Target, a DUF6922 domain-containing protein from the Microgenomates group: MALPKFLQPCLASYNLGQLNIKRDKILIITSVLNQGGYRTLKWLTKTYGQKEIKSVVRNPVRGMWYEWILKYWLKIFGAKLPNQIYQKAIIKL

Starting antibody Fv: VH: QVQLVQSGAEVKKPGASVKVSCKASGYTYIAPDIHWVRQAPGQGLEWMGEIIPILDITNYNEKFNTRVTMTRDTSTSTVYMELSSLRSEDTAVYYCVLRQYSRYGITIDYWGQGTTVTVSS VL: DIQLTQSPSFLSASVGDRVTITCSASTSVEYLEWYQQKPGKAPKLLIYTTSNLQSGVPSRFSGSGSGTEFTLTISSLQPEDFATYYCHQDFQLPYTFGQGTKLEIK

Predicted complex (target, then binder):
């Protein structure tokens, strides 16, 4: 139930103690894919299935994605998005 | 600092298989995406495929008609490229390449030293 | 498959010359890369995302283009720039390289 502390840099604005692995899976997967590295990605693949991770990439949360990160993961999973959905997913600065 | 060290040169007969290793060292914070690129003597560069070891995802160039297989050994931080049913035109230098984008679009790009594979009767 | 065709395939130039190499894609690509390769060595990334210099690459190198047409320019050729140059796309699988442009000293 409790998220490991090494996830905190990927979820900088959240209280890990108030997050739930099942309830908050879309947020957690999105955050790790955008801001994580080797250790956090390894944890992610042991915690969630590849199909779950792929689904989050194919249905990206609006305003949550760095553009080059989303481009990378879409390419790796062989997925394409309608332009409107893609543009809405990108963090606006 | 990331280094990619490949296995040594190979001499093979037509119809055999070759398995080239690529060991990554010095990376502790990068989730590697390892590509394989080959170059025949006097010719250009050819992308063979990629493996993301931590996800066990592979994408192959269909030109190789399933002759290529990429695998990983997580205990040794090593990836492998195996090319089967070798032909003389498979004679080339084989490179492993670590590639990744930063969130700002800066490309991370590291090449192994290359492995010469010679296919001759 | 996105085919990349470089022009010219061979170029002879003198130190100090301005050199332009063109890469044409068979279909539109959003961004392109340029590699330099010297004999007996692995390729070295020069330009990523069409126009950004890789760390340690001299400012005499520049890249530009969009759609199906891209260029690599060396503004004042130096002795160490004689090499083979490749364009590369990783926009769409399968990833592809141009056939190369060999740049030789005149």
């Amino acid at each position: 139930m409790a998220l490991p502390k090494f996830l905190q840099p990927c979820l900088a604005s959240y209280n890990l103690g108030q997050l739930n692995i099942k309830r908050d899976k879309i947020l957690i997967i999105t955050s790790v894919l955008n801001q994580g590295g080797y250790r956090t990605l390894k944890w992610l693949t042991k915690t969630y299935g590849q199909k779950e991770i792929k689904s989050v990439v194919r249905n990206p949360v609006r305003g949550m994605w760095y553009e080059w990160i989303l481009k990378y993961w879409l390419k790796i999973f062989g997925a394409k998005l309608p332009n409107q959905i893609y543009q809405k997913a990108i963090i606006k600065l | 600092q990331v280094q990619l060290v490949q296995s040594g040169a190979e001499v093979k007969k037509p119809g055999a298989s070759v398995k080239v290793s690529c060991k990554a060292s010095g990376y502790t914070y990068i989730a590697p995406d390892i590509h394989w690129v080959r170059q025949a003597p006097g010719q250009g560069l050819e992308w063979m495929g990629e493996i993301i070891p931590i996800l066990d995802i592979t994408n192959y160039n269909e030109k190789f008609n399933t002759r290529v297989t990429m695998t990983r050994d997580t205990s040794t931080s090593t990836v492998y490229m195996e090319l089967s049913s070798l032909r003389s035109e498979d004679t080339a230098v084989y490179y492993c390449v670590l590639r990744q984008y930063s969130r700002y679009g800066i490309t991370i790009d590291y090449w192994g030293q290359g492995t010469t594979v010679t296919v001759s009767s | 498959d996105i085919q990349l065709t470089q022009s010219p395939s061979f170029l002879s130039a003198s130190v100090g010359d301005r050199v332009t190499i063109t890469c044409s894609a068979s279909t539109s690509v959003e961004y392109l890369e340029w590699y330099q390769q010297k004999p007996g060595k692995a390729p070295k990334l020069l330009i990523y995302t069409t126009s950004n210099l890789q760390s340690g690459v001299p400012s005499r190198f520049s890249g530009s283009g969009s759609g199906t047409e891209f260029t690599l320019t060396i503004s004042s050729l130096q002795p160490e720039d004689f090499a083979t140059y490749y364009c590369h796309q990783d926009f769409q699988l399968p990833y592809t390289f141009g056939q190369g442009t060999k740049l030789e000293i005149k």

Antibody residues are marked HC (heavy chain) or LC (light chain) and numbered sequentially along each chain; unmarked residues belong to the target. The site was mostly helical. The second HC loop lay against Tyr38, Leu41, Lys42, Trp73, Ile76 and Phe77, the first reached Tyr38 and Tyr72, and the third met Tyr66 and Ile69. The LC faced Trp68, Lys71 and Lys75. All structures and outcomes were predicted computationally, and none was tested experimentally.

The first mutant was HC D33Y+S102G+G105K with LC Y95S. HC Asp33 had hydrogen-bonded to Tyr72, HC Ser102 and HC Gly105 had grazed Trp68, and LC Tyr95 had rested against Lys75. The mutant was predicted to bind much more weakly. It could not be placed reliably on the target, and no single edit could be blamed.

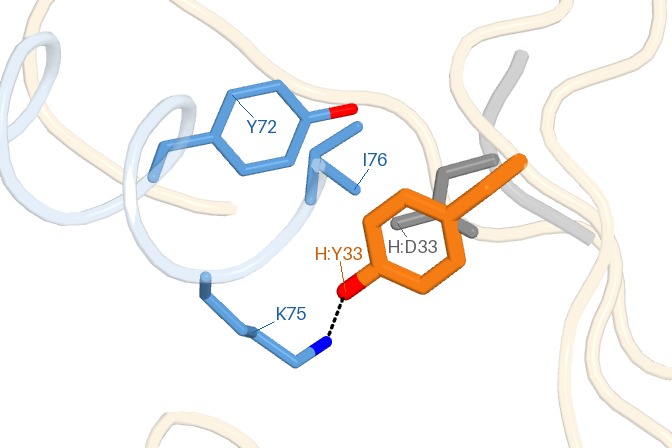
HC D33Y near Tyr72, Lys75 and Ile76, with the old side chain in gray, the new one in orange and target residues in blue. Throughout, dashed lines are the polar contacts of just the one model drawn; only those that persist from model to model count as bonds in the text.

HC T28I was combined with LC Y31E+F91L. LC Tyr31 had packed against Trp68, while HC Thr28 and LC Phe91 only brushed Tyr38 and Lys75, respectively. These edits were predicted to impair binding severely. The new residues kept the same partners, but a carboxylate was probably a poor substitute for an aromatic ring beside Trp68.

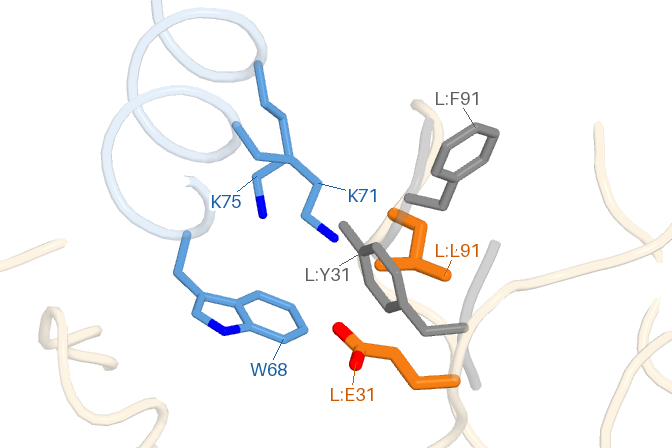
LC Y31E+F91L with Trp68, Lys71 and Lys75.

HC I52H replaced an isoleucine that lay against Ile76. This mutant was predicted to bind more tightly and became the parent sequence, the basis for subsequent edits. HC His52 contacted both Trp73 and Ile76, and the HC Ala31 backbone gained a hydrogen bond to Tyr72. The flat imidazole may have fitted this aromatic surface better than a branched aliphatic group.

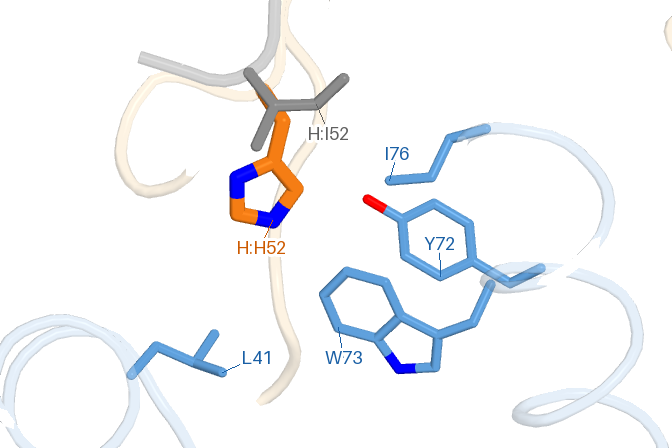
HC I52H among Leu41, Tyr72, Trp73 and Ile76.

LC F91S removed a ring in marginal contact with Lys75. Predicted binding was essentially unchanged, and the edit was not kept. Serine touched Lys75 just as lightly, suggesting that the ring had contributed little at this stage.

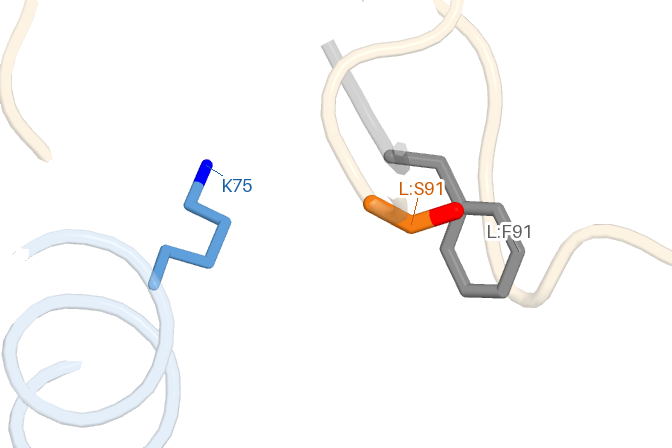
LC F91S beside Lys75.

HC I57H altered a residue packed against Gln50, Ile76 and Phe77. The edit was predicted to impair binding. Histidine retained only Ile76, and HC His52 lost its own contact with that residue. An aliphatic side chain seemed better matched to this largely nonpolar patch.

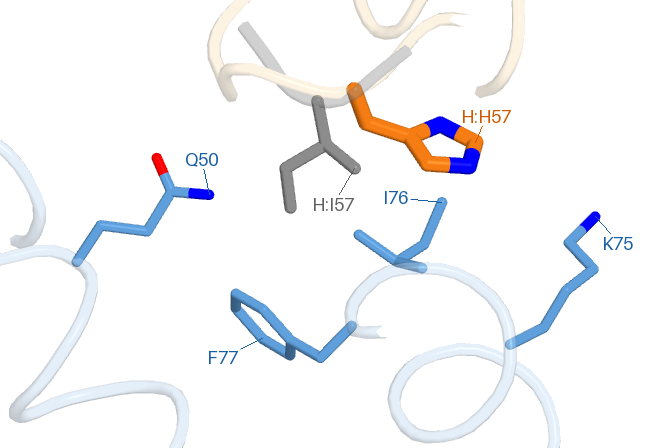
HC I57H with Gln50, Lys75, Ile76 and Phe77.

HC S102T added a methyl group to a serine that skimmed Trp68 and Ile69. It was predicted to improve binding and entered the parent sequence. Threonine remained peripheral, while HC Leu55 gained contacts with Leu41 and Phe77 and HC Ala31 lost its bond to Tyr72. The local contacts did not explain the gain.

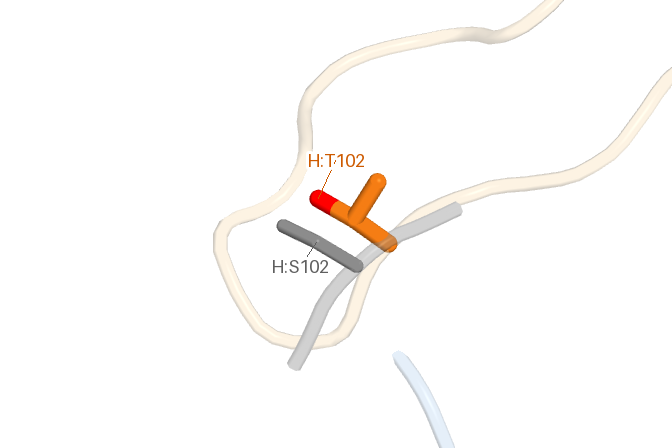
HC S102T, with no target residue near enough to be shown.

In HC A31F+I54L+I57V, the replaced alanine had touched Tyr38, HC Ile54 had contacted Tyr38, Leu41 and Lys42, and HC Ile57 had met Ile76 and Phe77. The mutant was predicted to bind more weakly. HC Phe31 lay against Trp68 and Tyr72, HC Leu54 kept the same partners, and HC Val57 added Gln50. Despite some gains elsewhere, HC Leu55 lost Leu41 and Phe77 and HC Arg103 lost its hydrogen bond to Tyr66, which may have tipped the balance.

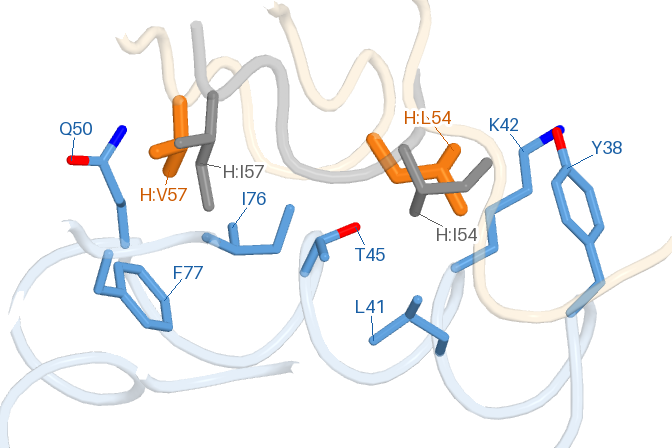
HC I54L+I57V with Tyr38, Leu41, Lys42, Gln50, Ile76 and Phe77.

HC I54L was then made alone, at the isoleucine facing Tyr38, Leu41 and Lys42. Weaker binding was predicted. Leucine kept those partners and HC Pro32 gained Tyr38, but HC Leu55 lost Leu41 and HC Asn59 lost its hydrogen bond to the Ile76 backbone. The altered branching may have displaced the rest of the loop in this parent sequence.

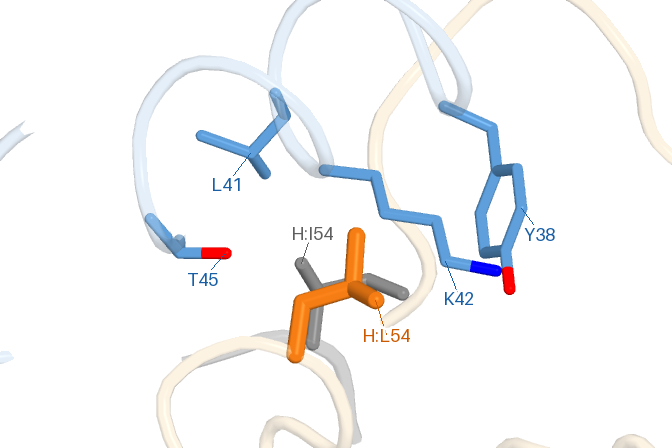
HC I54L facing Tyr38, Leu41, Lys42 and Thr45.

HC A31F, also made alone, enlarged the alanine next to Tyr38. It was predicted to impair binding. The ring packed against Tyr72, and hydrogen bonds formed from HC His52 to Tyr72 and from the HC Asp56 backbone to Gln50. However, HC Arg103 left Tyr66 and HC Leu55 left Phe77, so fitting the ring into this background apparently cost more than it returned.

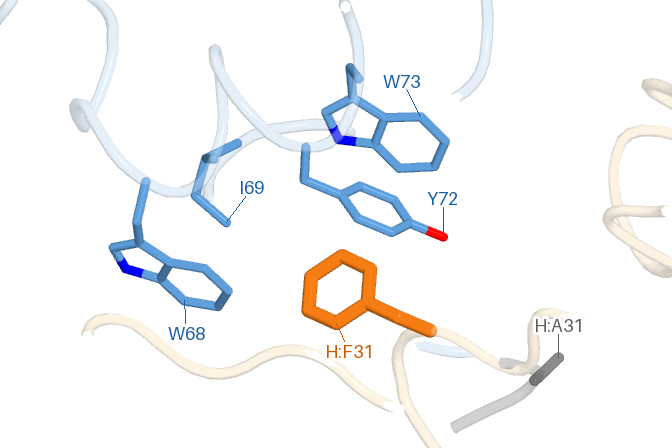
HC A31F with Trp68, Ile69, Tyr72 and Trp73, the old binder superimposed on the new pose.

The next mutant joined HC Q100V+R103W to LC Y31W. HC Gln100 had contacted Tyr72, HC Arg103 had hydrogen-bonded to Tyr66 and lain against it and Ile69, and LC Tyr31 had met Trp68. Binding was predicted to be far weaker, and no dependable complex emerged. Lost polar groups or crowding by the tryptophans were possible causes, but they could not be separated.

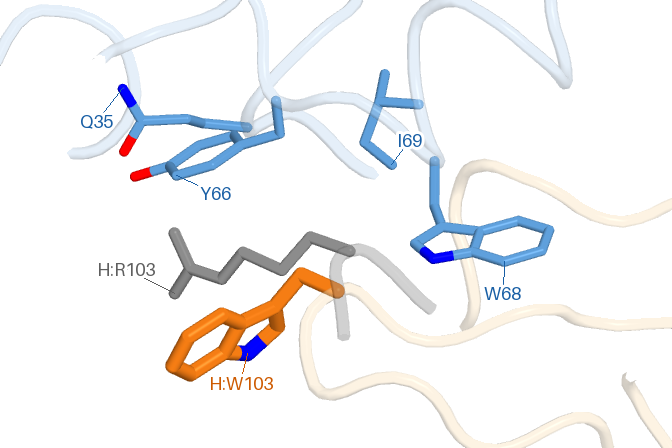
HC R103W with Gln35, Tyr66, Trp68 and Ile69, the mutant superimposed on the earlier design's pose.

LC Y31E by itself exchanged the tyrosine against Trp68 for an acid. The mutant was predicted to bind much more weakly. Glutamate still touched Trp68, but HC Leu55 lost Leu41 and HC Asn59 lost its bond to Ile76. Trading aromatic packing for a partly buried charge was the likely penalty, and could also account for the earlier mutant containing this edit.

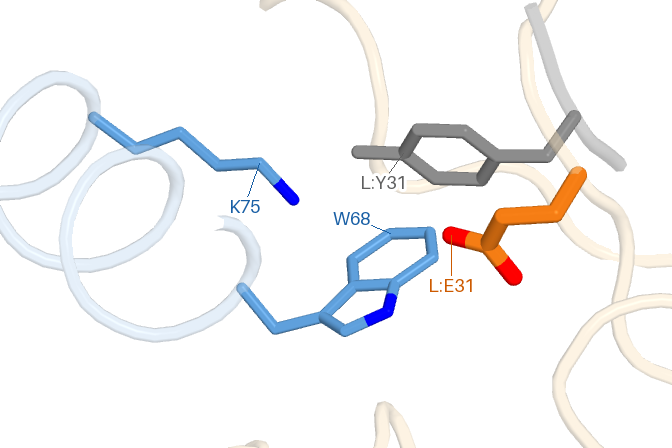
LC Y31E near Trp68 and Lys75.

HC A31Y+D56H+R103L was paired with LC Y95F. HC Ala31 had contacted Tyr38, HC Asp56 had grazed Gln50, HC Arg103 had engaged Tyr66 and Ile69, and LC Tyr95 had met Lys75. The combination was predicted to impair binding greatly. HC Tyr31 reached Leu33, Tyr72 and Trp73, and LC Phe95 kept Lys75, but HC His56 had no stable partner and HC Leu103 packed without hydrogen-bonding to Tyr66. Those losses may have contributed, although no edit was isolated.

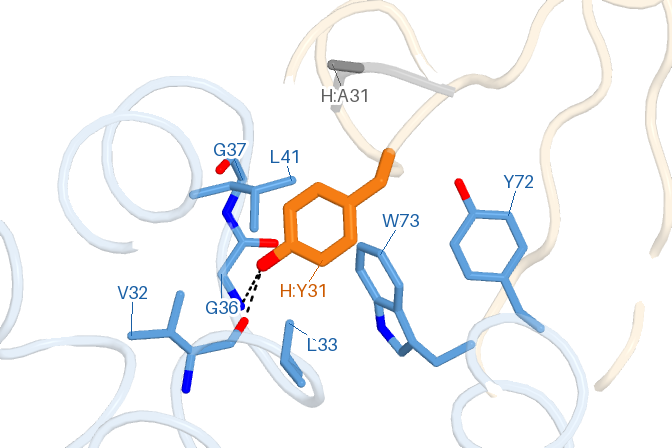
HC A31Y with Leu33, Gly37, Leu41, Tyr72, Trp73 and their neighbors.

HC Y101D replaced another tyrosine lying against Trp68. Much weaker binding was predicted. Aspartate contacted Tyr72 and formed a salt bridge with Lys75, while HC Leu55 lost Leu41 and Phe77. The new ion pair apparently could not repay the lost packing and the cost of stripping water from a carboxylate.

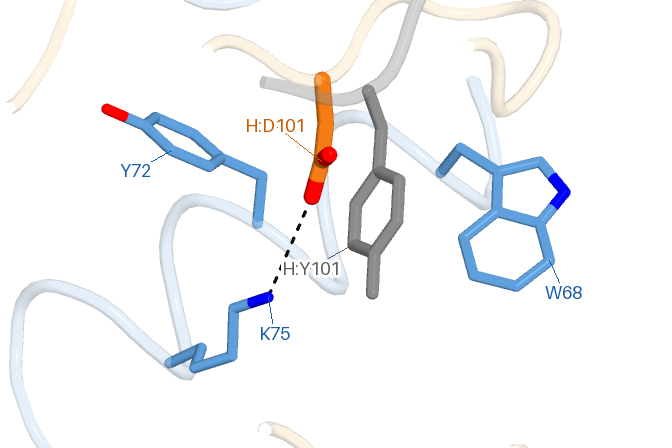
HC Y101D among Trp68, Tyr72 and Lys75.

HC A31F+D33A+I57V changed the alanine beside Tyr38, the aspartate hydrogen-bonded to Tyr72 and the isoleucine against Ile76 and Phe77. The mutant was predicted to bind more tightly and became the parent sequence. HC Phe31 packed against Trp68, Ile69 and Tyr72, HC Ala33 brushed Ile76, and HC Val57 added Gln50. HC Tyr29 gained Gly37, Tyr38 and Leu41, although HC Arg103 left Tyr66. Because HC A31F had been unfavorable both alone and with HC I54L+I57V, removing the aspartate may have let the loop settle around the ring. HC D33A was not tested alone, however.

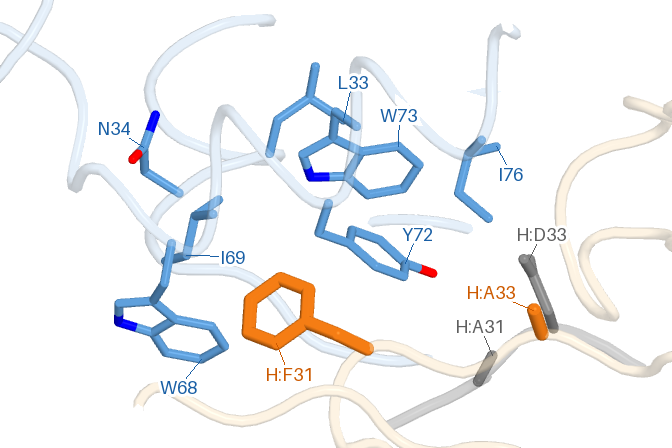
HC A31F+D33A with Leu33, Trp68, Ile69, Tyr72, Trp73 and Ile76, the old binder superimposed on the new pose.

HC P32V+I54L+D56N was combined with LC Y95V. The backbones of HC Pro32 and HC Asp56 had hydrogen-bonded to Tyr72 and Gln50, respectively; HC Ile54 had contacted Tyr38, Leu41 and Lys42; and LC Tyr95 by now only grazed Lys75. The edits were predicted to improve binding and were all kept. Both backbone bonds persisted, HC Leu54 lost Lys42, and LC Val95 made no lasting contact. HC Ile30 took over from HC Tyr29 against Gly37, Tyr38 and Leu41. Removing the rigid proline may have allowed this shift, but the gain could be assigned only to the set, which included the previously unfavorable HC I54L.

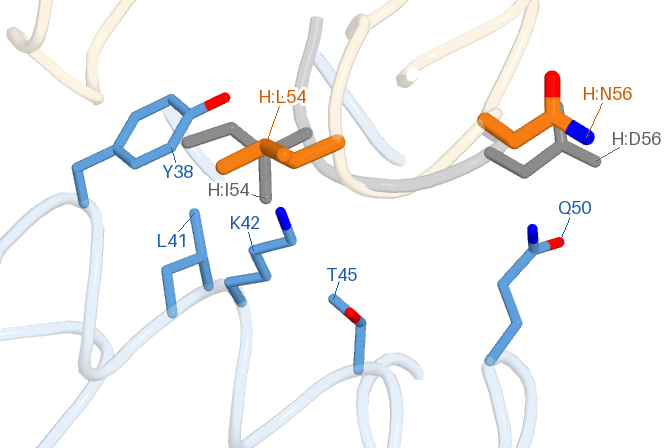
HC I54L+D56N with Tyr38, Leu41, Lys42, Thr45 and Gln50.

The best design carried HC A31F+P32V+D33A+I52H+I54L+D56N+I57V+S102T and LC Y95V. Its complex was modelled with confidence, and it was predicted to bind far more tightly than the starting Fv.

Its sequence was: VH: QVQLVQSGAEVKKPGASVKVSCKASGYTYIFVAIHWVRQAPGQGLEWMGEIHPLLNVTNYNEKFNTRVTMTRDTSTSTVYMELSSLRSEDTAVYYCVLRQYTRYGITIDYWGQGTTVTVSS VL: DIQLTQSPSFLSASVGDRVTITCSASTSVEYLEWYQQKPGKAPKLLIYTTSNLQSGVPSRFSGSGSGTEFTLTISSLQPEDFATYYCHQDFQLPVTFGQGTKLEIK

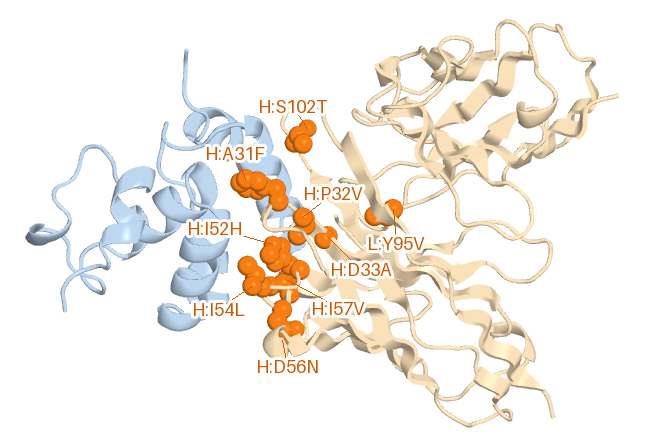
The whole final complex, with the target in pale blue, the binder in pale orange and side chains that differ from the start as orange spheres.

Overall, the predictions favored broad nonpolar and aromatic coverage by the first two HC loops. HC Ile30 and HC Leu54 covered Tyr38 and Leu41, while HC Phe31 lay among Trp68, Ile69, Tyr72 and Trp73. HC Leu55 met Thr45, Ile53, Trp73 and Phe77. Histidine was preferred to isoleucine at HC position 52, where it packed against Trp73 and Ile76 and hydrogen-bonded to Tyr72, whereas HC position 57 favored an aliphatic residue against Ile76 and Phe77. Polar contacts completed the modelled interface: backbone hydrogen bonds to Tyr72 and Gln50, bonds from HC Asn59 to the target backbone, and salt bridges from LC Glu30 to Lys71 and from HC Glu50 and LC Asp90 to Lys75.

The predictions disfavored histidine at HC position 57 and, more strongly, acids in place of LC Tyr31 or HC Tyr101, even when a salt bridge resulted. Phenylalanine at HC position 31 and leucine at HC position 54 were disfavored as single edits and appeared in improved designs only alongside other changes, including alanine at HC position 33.